Biochemist: The target is a PPOX class F420-dependent oxidoreductase from Actinomycetota: MGITNIASEKYLSFTTYRKDGTPKSTPVWIADLQDGTIGFTSASSSWKVKRLANNSSVLLQPSDARGKVKEGTEPVSATAVASTEDFSRVGGAVQKKYGMQFKAIMVFGKLMKLLGRGSGTDTAIIVTPL

The starting binder is a nanobody: EVQLAESGGGLVEPGGSLRLSCAASGRTDRIHIAGWGRQAPGKQRELVATIIGDLIVEYVDSVKGRFTISRDNAKNTVYLQMNSLKPEDTAVYYCNAQEFDEDFNPYESWGQGTQVTVSS

Modelled complex:
């Protein structure tokens, strides 16, 4: 089961790993990047981005909006990298898919950055199939 | 996780008004963005209004000037005042909440919906 099979899902559970191998999973709002990869946006200050700097191996699996994986599905192995250079391109793809919801998240992220809490949504995460 | 319960739907004539309420329960302290979506027959559900905190609002063009979202955090309630209703506003209306964890990962919840019918 490859990465392109899940690109149409509204949400995926995205798993990254701590240095000690402990998995950490969260739902993500993904977009098909039309080149065999998928992407989403994140805060560069987030732990998932920090974990990717040490270990680019990830799992993805179809999920509901709260990250509960869908029964009858299997995880898909991939690699992921954070890329601030790709933020505008990936953000545009996510905006097209999610619309007003994504805009509200961007505004919220700017407010939290203004309050000194995090970087705001400022990086892309690009996921490449194995 | 939060639970969302809508009320206030009903049948109204064109030009009329309705006020929708959404009672939030559970872990409501993490609801940073609230909103209202609607799903007309045969159409995709669309967000029509959002409120960040209790101040920053956004609307789709088709409802601007007619709908007002507001929020009472003390009562954990979100409102949608709908004025100058048109037949095309007929839909099931759903309350929406977006939570964020400590790492700013977004989580989403929807209510079960309340029917609004605008018909002469």
């Amino acid at each position: 089961m490859g990465i392109t099979n899940i690109a149409s899902e509204k949400y995926l559970s995205f798993t990254t790993y701590r240095k000690d191998g402990t998995p950490k999973s969260t739902p993500v709002w993904i977009a098909d990047l039309q080149d065999g990869t998928i992407g989403f946006t994140s805060a560069s200050s987030s732990w998932k981005v920090k974990r990717l700097a040490n270990n680019s191996s990830v799992l993805l699996q179809p999920s509901d909006a709260r990250g509960k994986v869908k029964e009858g599905t299997e995880p898909v192995s991939a690699t992921a990298v954070a890329s601030t250079e790709d933020f505008s391109r990936v953000g545009g793809a996510v905006q097209k898919k999610y619309g007003m919801q994504f805009k509200a998240i961007m505004v919220f992220g700017k407010l939290m950055k203004l309050l000194g809490r995090g970087s705001g949504t400022d990086t892309a995460i690009i996921v490449t199939p194995l | 996780e939060v639970q969302l319960a809508e009320s206030g739907g009903g049948l109204v004539e064109p030009g009329g008004s309705l006020r929708l309420s959404c009672a939030a329960s559970g872990r409501t302290d993490r609801i940073h963005i609230a909103g209202w979506g609607r799903q007309a027959p045969g159409k995709q559900r669309e967000l029509v209004a959002t409120i960040i905190g209790d101040l920053i609002v956004e609307y789709v063009d088709s409802v601007k000037g007619r709908f007002t979202i507001s929020r009472d955090n003390a009562k954990n309630t979100v409102y949608l005042q709908m004025n100058s209703l048109k037949p095309e506003d007929t839909a099931v209306y759903y309350c929406n909440a977006q939570e964020f964890d400590e790492d700013f990962n977004p989580y989403e919840s929807w209510g079960q919906g309340t029917q609004v019918t605008v018909s002469s």

How does it sit?

Structural biologist: All the structures, gains, losses and neutral effects here are computed estimates, not measurements. Numbering each chain sequentially, the binder's I33, I52 and F100 cover a helical target patch of A104, I105, V107 and F108. CDR3 also reaches target Y11, W29, W47 and R66. This design is our template until a candidate beats it.

Biochemist: Binder I33 rests on target A104, I105 and F108, while Y59 grazes target M100. Is I33R+Y59E expected to increase affinity?

Structural biologist: No; a large decrease is expected, and no reliable pose emerges. Burying arginine in a greasy patch is a plausible cause, though Y59E may contribute.

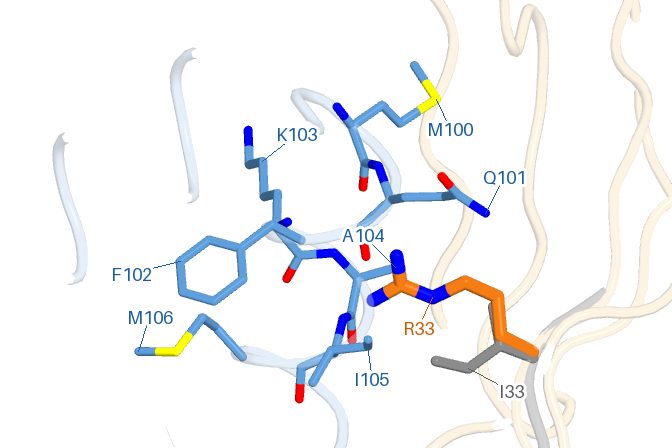
I33R, overlaid on the template's pose near target A104 and I105, with the old side chain gray, the new orange and the target blue. In every panel, a dashed line is a polar contact in that particular model; the discussion ignores those that don't recur across predictions.

Biochemist: Binder T50 touches target M100, and D101 has no stable partner. What's the likely effect of T50W+D101N?

Structural biologist: Likely a loss in binding. The tryptophan hydrogen-bonds to target M100's backbone and reaches K103, A104 and V107, but binder I33 loses target I105, and binder I52 loses target A104. Its bulk may displace its neighbours.

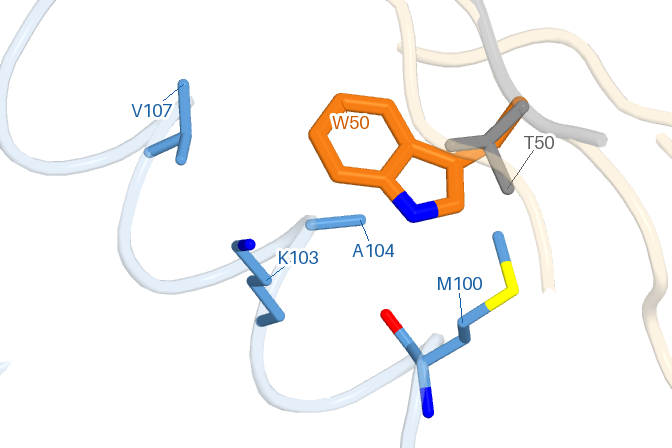
T50W beside target M100, K103, A104 and V107.

Biochemist: Binder H32, next to I33, leans on target F108. Does binding survive H32Y+I33L intact?

Structural biologist: No, it is predicted to weaken. The tyrosine covers target I105 and F108, while the leucine keeps only A104. The pair may fit the helix less snugly.

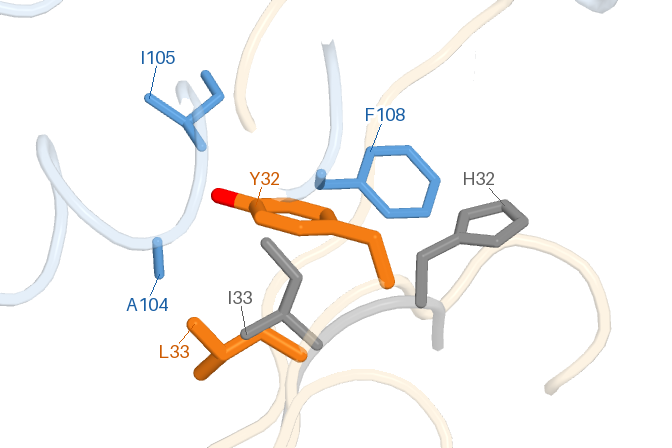
H32Y+I33L with target A104, I105 and F108.

Biochemist: Binder E58 and S109 just brush target M100 and R66, respectively. Could E58K+S109D weaken the interaction?

Structural biologist: Unlikely; it should stay similar. The lysine meets target V107 and the aspartate forms a salt bridge with R66. The contacts don't explain why no gain follows.

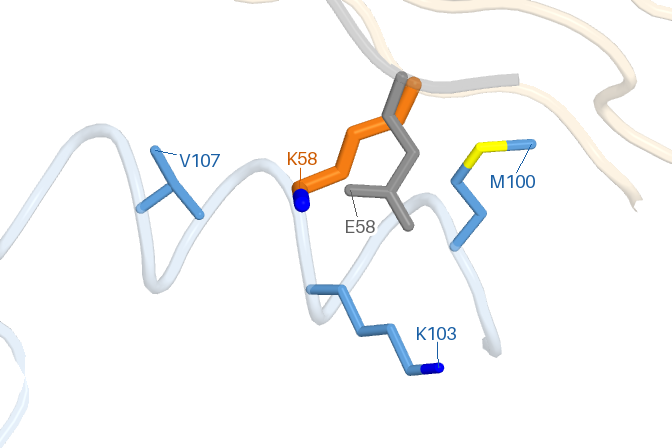
E58K near target M100, K103 and V107.

Biochemist: Binder Q98 skims target W29, Q101 and I105. Binder D103 lies against target S46 and W47, hydrogen-bonding to the latter's backbone. Does Q98M+D103I make a better binder?

Structural biologist: No, a worse one is predicted. Methionine settles against the residues glutamine skims, but isoleucine retains only target S46. Losing the backbone bond probably outweighs the added packing.

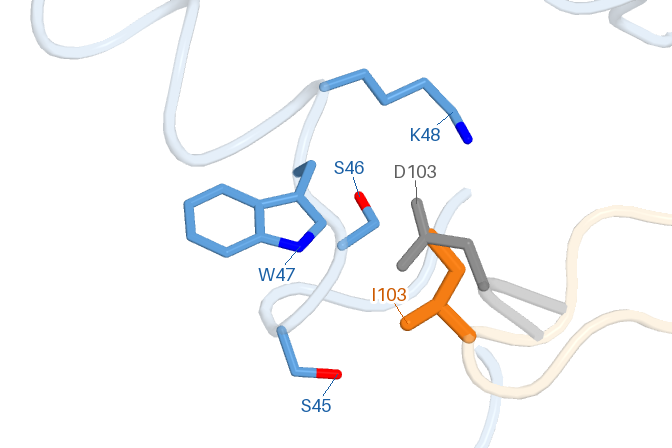
D103I beside target S45, S46, W47 and K48.

Biochemist: Binder P106 sits on target W29 and I105, and I33 on the helical patch. Is I33V+P106Q expected to increase affinity?

Structural biologist: No; no change is expected. Glutamine keeps proline's partners, while valine holds only target A104. New hydrogen bonds from binder E108 and S109 to target A65 and R66 may compensate.

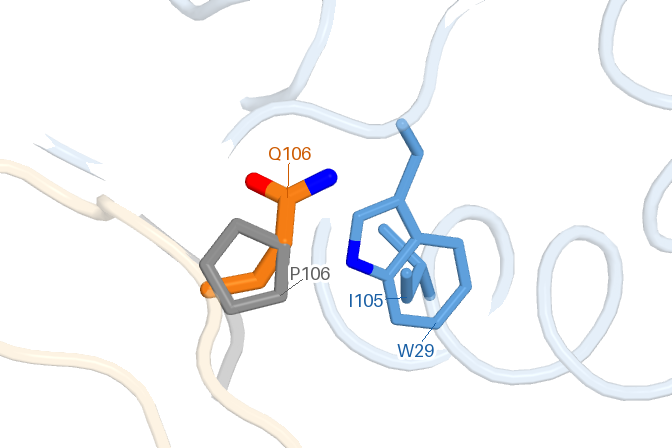
P106Q with target W29 and I105.

Biochemist: What's the likely effect of G53L+P106F, which replaces that same proline and a glycine with no lasting contact?

Structural biologist: Likely a gain in binding, so this becomes the template. Leucine reaches target F108 and L111, and phenylalanine stays on W29 and I105. Wider hydrophobic coverage probably helps, though neither mutation is isolated.

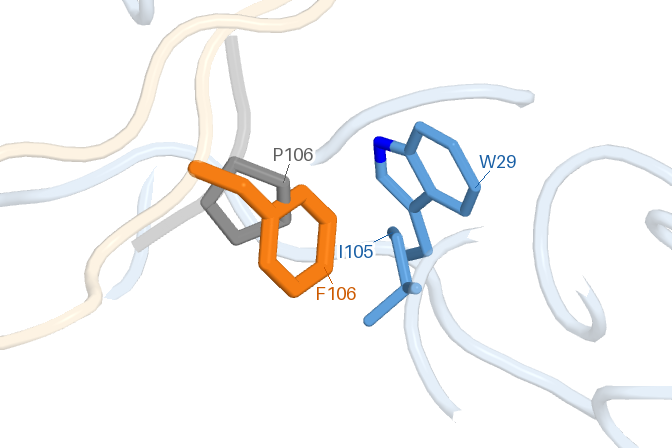
P106F with target W29 and I105.

Biochemist: Binder D103 still holds target W47's backbone, and S109 brushes target R66. Could D103R+S109R weaken the interaction?

Structural biologist: Yes, it likely does. Binder R103 bonds to target S45's backbone instead, close to target K50, and binder R109 lies against target R66. Both put positive charges together, suggesting repulsion.

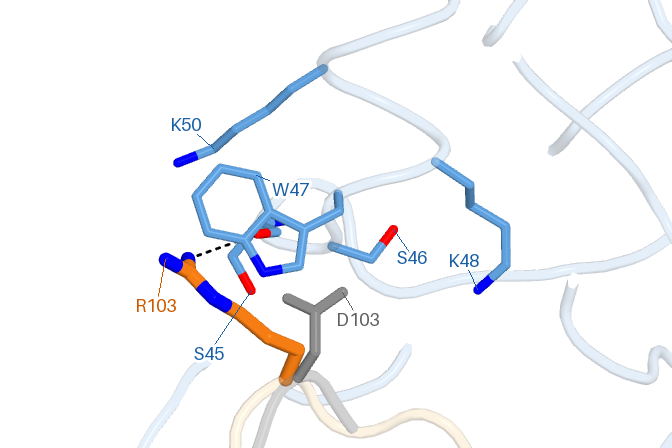
D103R near target S45, W47 and K50.

Biochemist: Binder F104 contacts target F108, M112, R117 and G118, whereas binder A34 has no regular partner. Does binding survive A34M+F104N intact?

Structural biologist: Yes, intact in the prediction. Methionine makes no lasting contact, and asparagine shifts to target A43. The ring apparently contributes less than its contacts suggest.

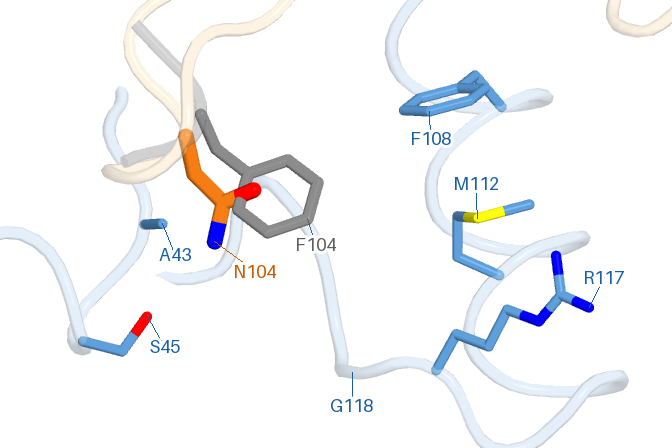
F104N among target A43, F108, M112 and R117.

Biochemist: Binder I56 touches target V107 and L111. Does I56Y+F104N, removing that ring again, make a better binder?

Structural biologist: No, it's predicted to be no different. Tyrosine keeps target V107, and asparagine only grazes A43 and S45. Binder F104 again looks dispensable, though the template retains it.

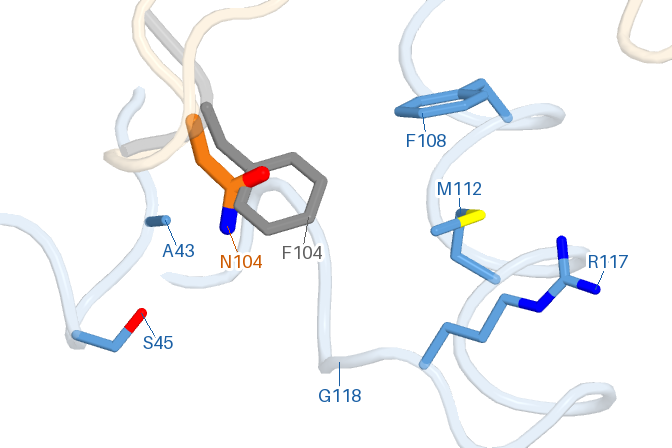
F104N with target A43, S45, F108 and M112.

Biochemist: Is Y59L+D103Y expected to increase affinity? It replaces the tyrosine grazing target M100 and the aspartate bonded to target W47.

Structural biologist: No; a large decrease is expected. Binder L59 remains peripheral, and Y103 touches target W47 without the hydrogen bond. Each replacement of the aspartate loses that bond, which suggests it matters, although Y59L may add its own cost.

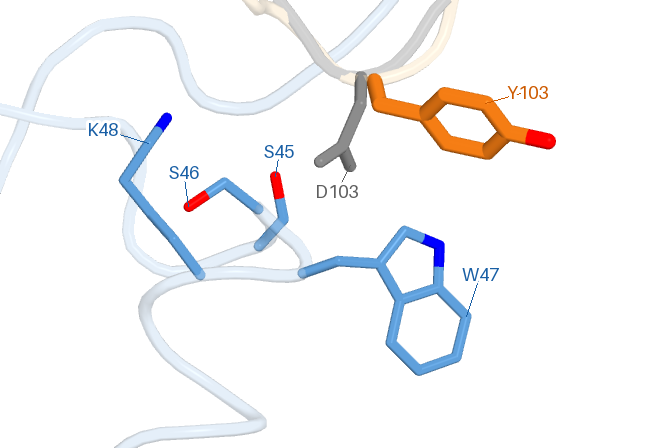
D103Y beside target S45, S46, W47 and K48.

Biochemist: Binder T50 meets target M100, and binder F100 covers target I105 and F108. What's the likely effect of T50R+F100L?

Structural biologist: Likely a large loss. Arginine bonds to target M100's backbone and reaches A104, while leucine gives up I105. As with tryptophan, position 50 may resist a big side chain, and the smaller residue at 100 could also hurt.

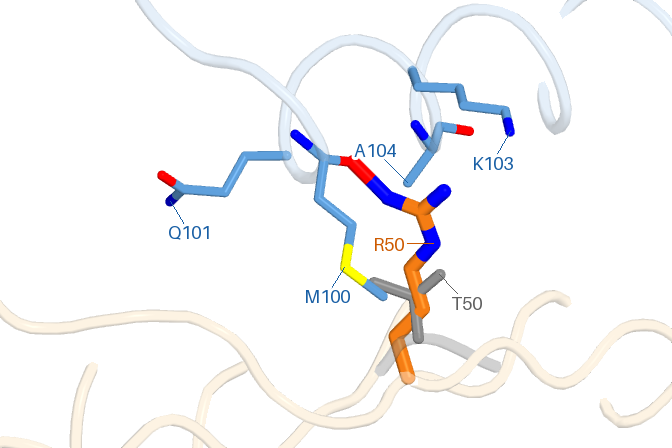
T50R near target M100, Q101, K103 and A104.

Biochemist: Binder H32 leans on target F108, and E58 forms a salt bridge with target K103 in this template. Does binding survive H32G+E58F intact?

Structural biologist: Yes, and it is predicted to improve, making this the template. Glycine scarcely reaches target F108, but phenylalanine lies across K103 and V107, and binder V60 regains target M100. Nonpolar packing here may be worth more than a salt bridge, though the glycine could contribute too.

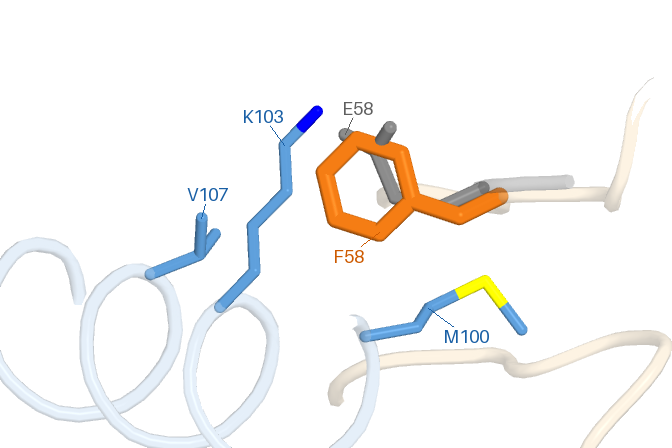
E58F with target M100, K103 and V107.

Biochemist: Binder I52 contacts target A104, V107 and F108, and binder Y107 rests on target P27 and R66. Could I52V+Y107D weaken the interaction?

Structural biologist: Yes, it likely weakens it greatly. Valine keeps the same partners, whereas aspartate loses target R66 and only skims P27 and A65. That points to the missing aromatic ring, for which a negative charge seems no substitute.

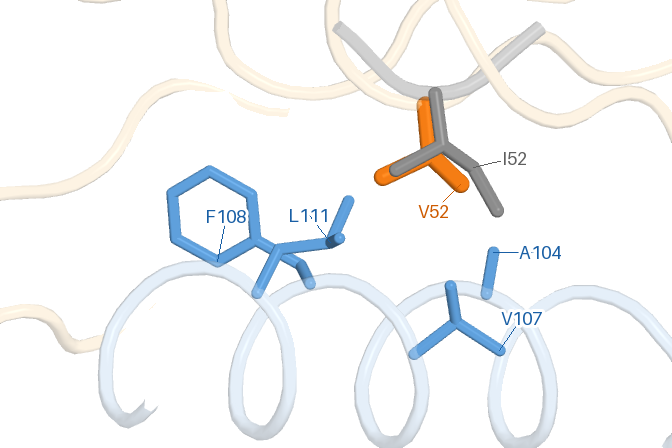
I52V against target A104, V107, F108 and L111.

Biochemist: Binder Q98 and F106 now both touch target W29 and I105. Does Q98L+F106I make a better binder?

Structural biologist: Yes, it is predicted to, and it becomes the template. Both keep those partners, leucine adds target Q101, and binder N96 gains a hydrogen bond to that glutamine. The aliphatic pair may fit this surface more closely.

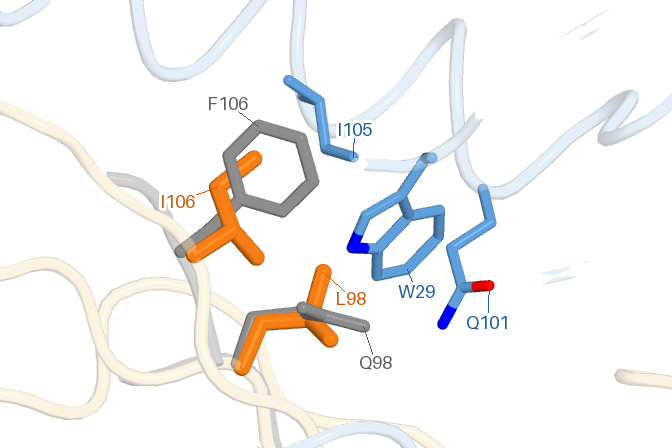
Q98L+F106I with target W29, Q101 and I105.

Biochemist: Binder I106 sits on target W29 and I105, and Y59 still grazes target M100. Is Y59F+I106Q expected to increase affinity?

Structural biologist: No; no change is expected. The contacts persist, and position 106 again appears to tolerate glutamine.

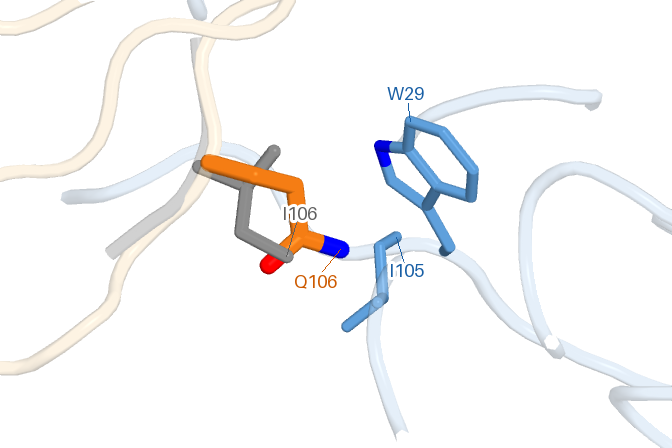
I106Q beside target W29 and I105.

Biochemist: Binder Y107 rests on target P27 and R66. Binder E108 hydrogen-bonds to target Y11 and Q101 and touches W29. What's the likely effect of Y107H+E108R?

Structural biologist: Likely a large loss, with no dependable pose to inspect. Arginine cannot accept hydrogen bonds as glutamate does, and histidine offers a smaller ring; either could be responsible.

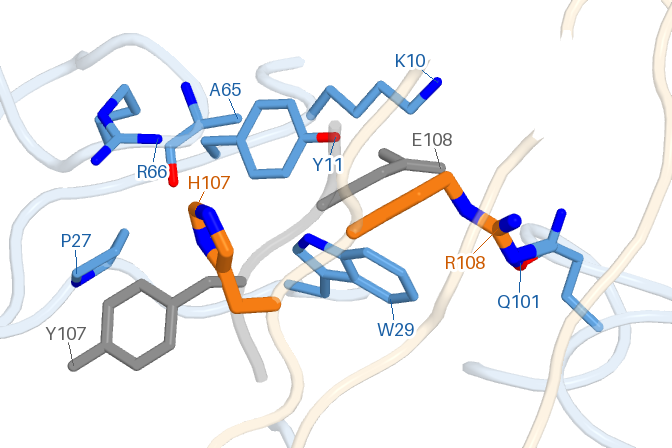
Y107H+E108R with target Y11, P27, W29, R66 and Q101.

Biochemist: Which design comes out best?

Structural biologist: The one carrying H32G+G53L+E58F+Q98L+P106I, predicted to bind far better than the start, with a confidently modelled interface: EVQLAESGGGLVEPGGSLRLSCAASGRTDRIGIAGWGRQAPGKQRELVATIILDLIVFYVDSVKGRFTISRDNAKNTVYLQMNSLKPEDTAVYYCNALEFDEDFNIYESWGQGTQVTVSS

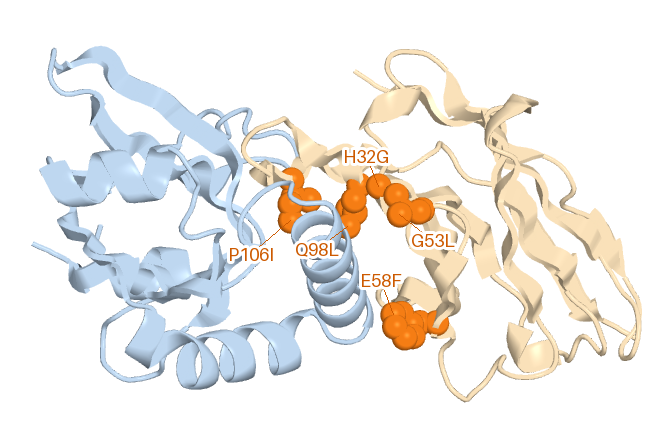
The final complex, with the target pale blue, the binder pale orange and side chains that differ from the start as orange spheres.

Biochemist: So what does this target want from a binder?

Structural biologist: The predictions favor hydrophobic coverage of target W29 and the helical stretch from M100 to M112. On the binder, that means aliphatic residues at 33, 52, 53 and 98, and phenylalanine at 58 and 100. They also favor keeping binder D103 for its backbone hydrogen bond, Y107 for aromatic packing, and E108 as a hydrogen-bond acceptor. Binder positions 104 and 106 look tolerant.

They argue against bulk at binder position 50, charge at 33, and positive side chains facing target K50 or R66. Because the mutations come in pairs, each single-position preference remains an inference.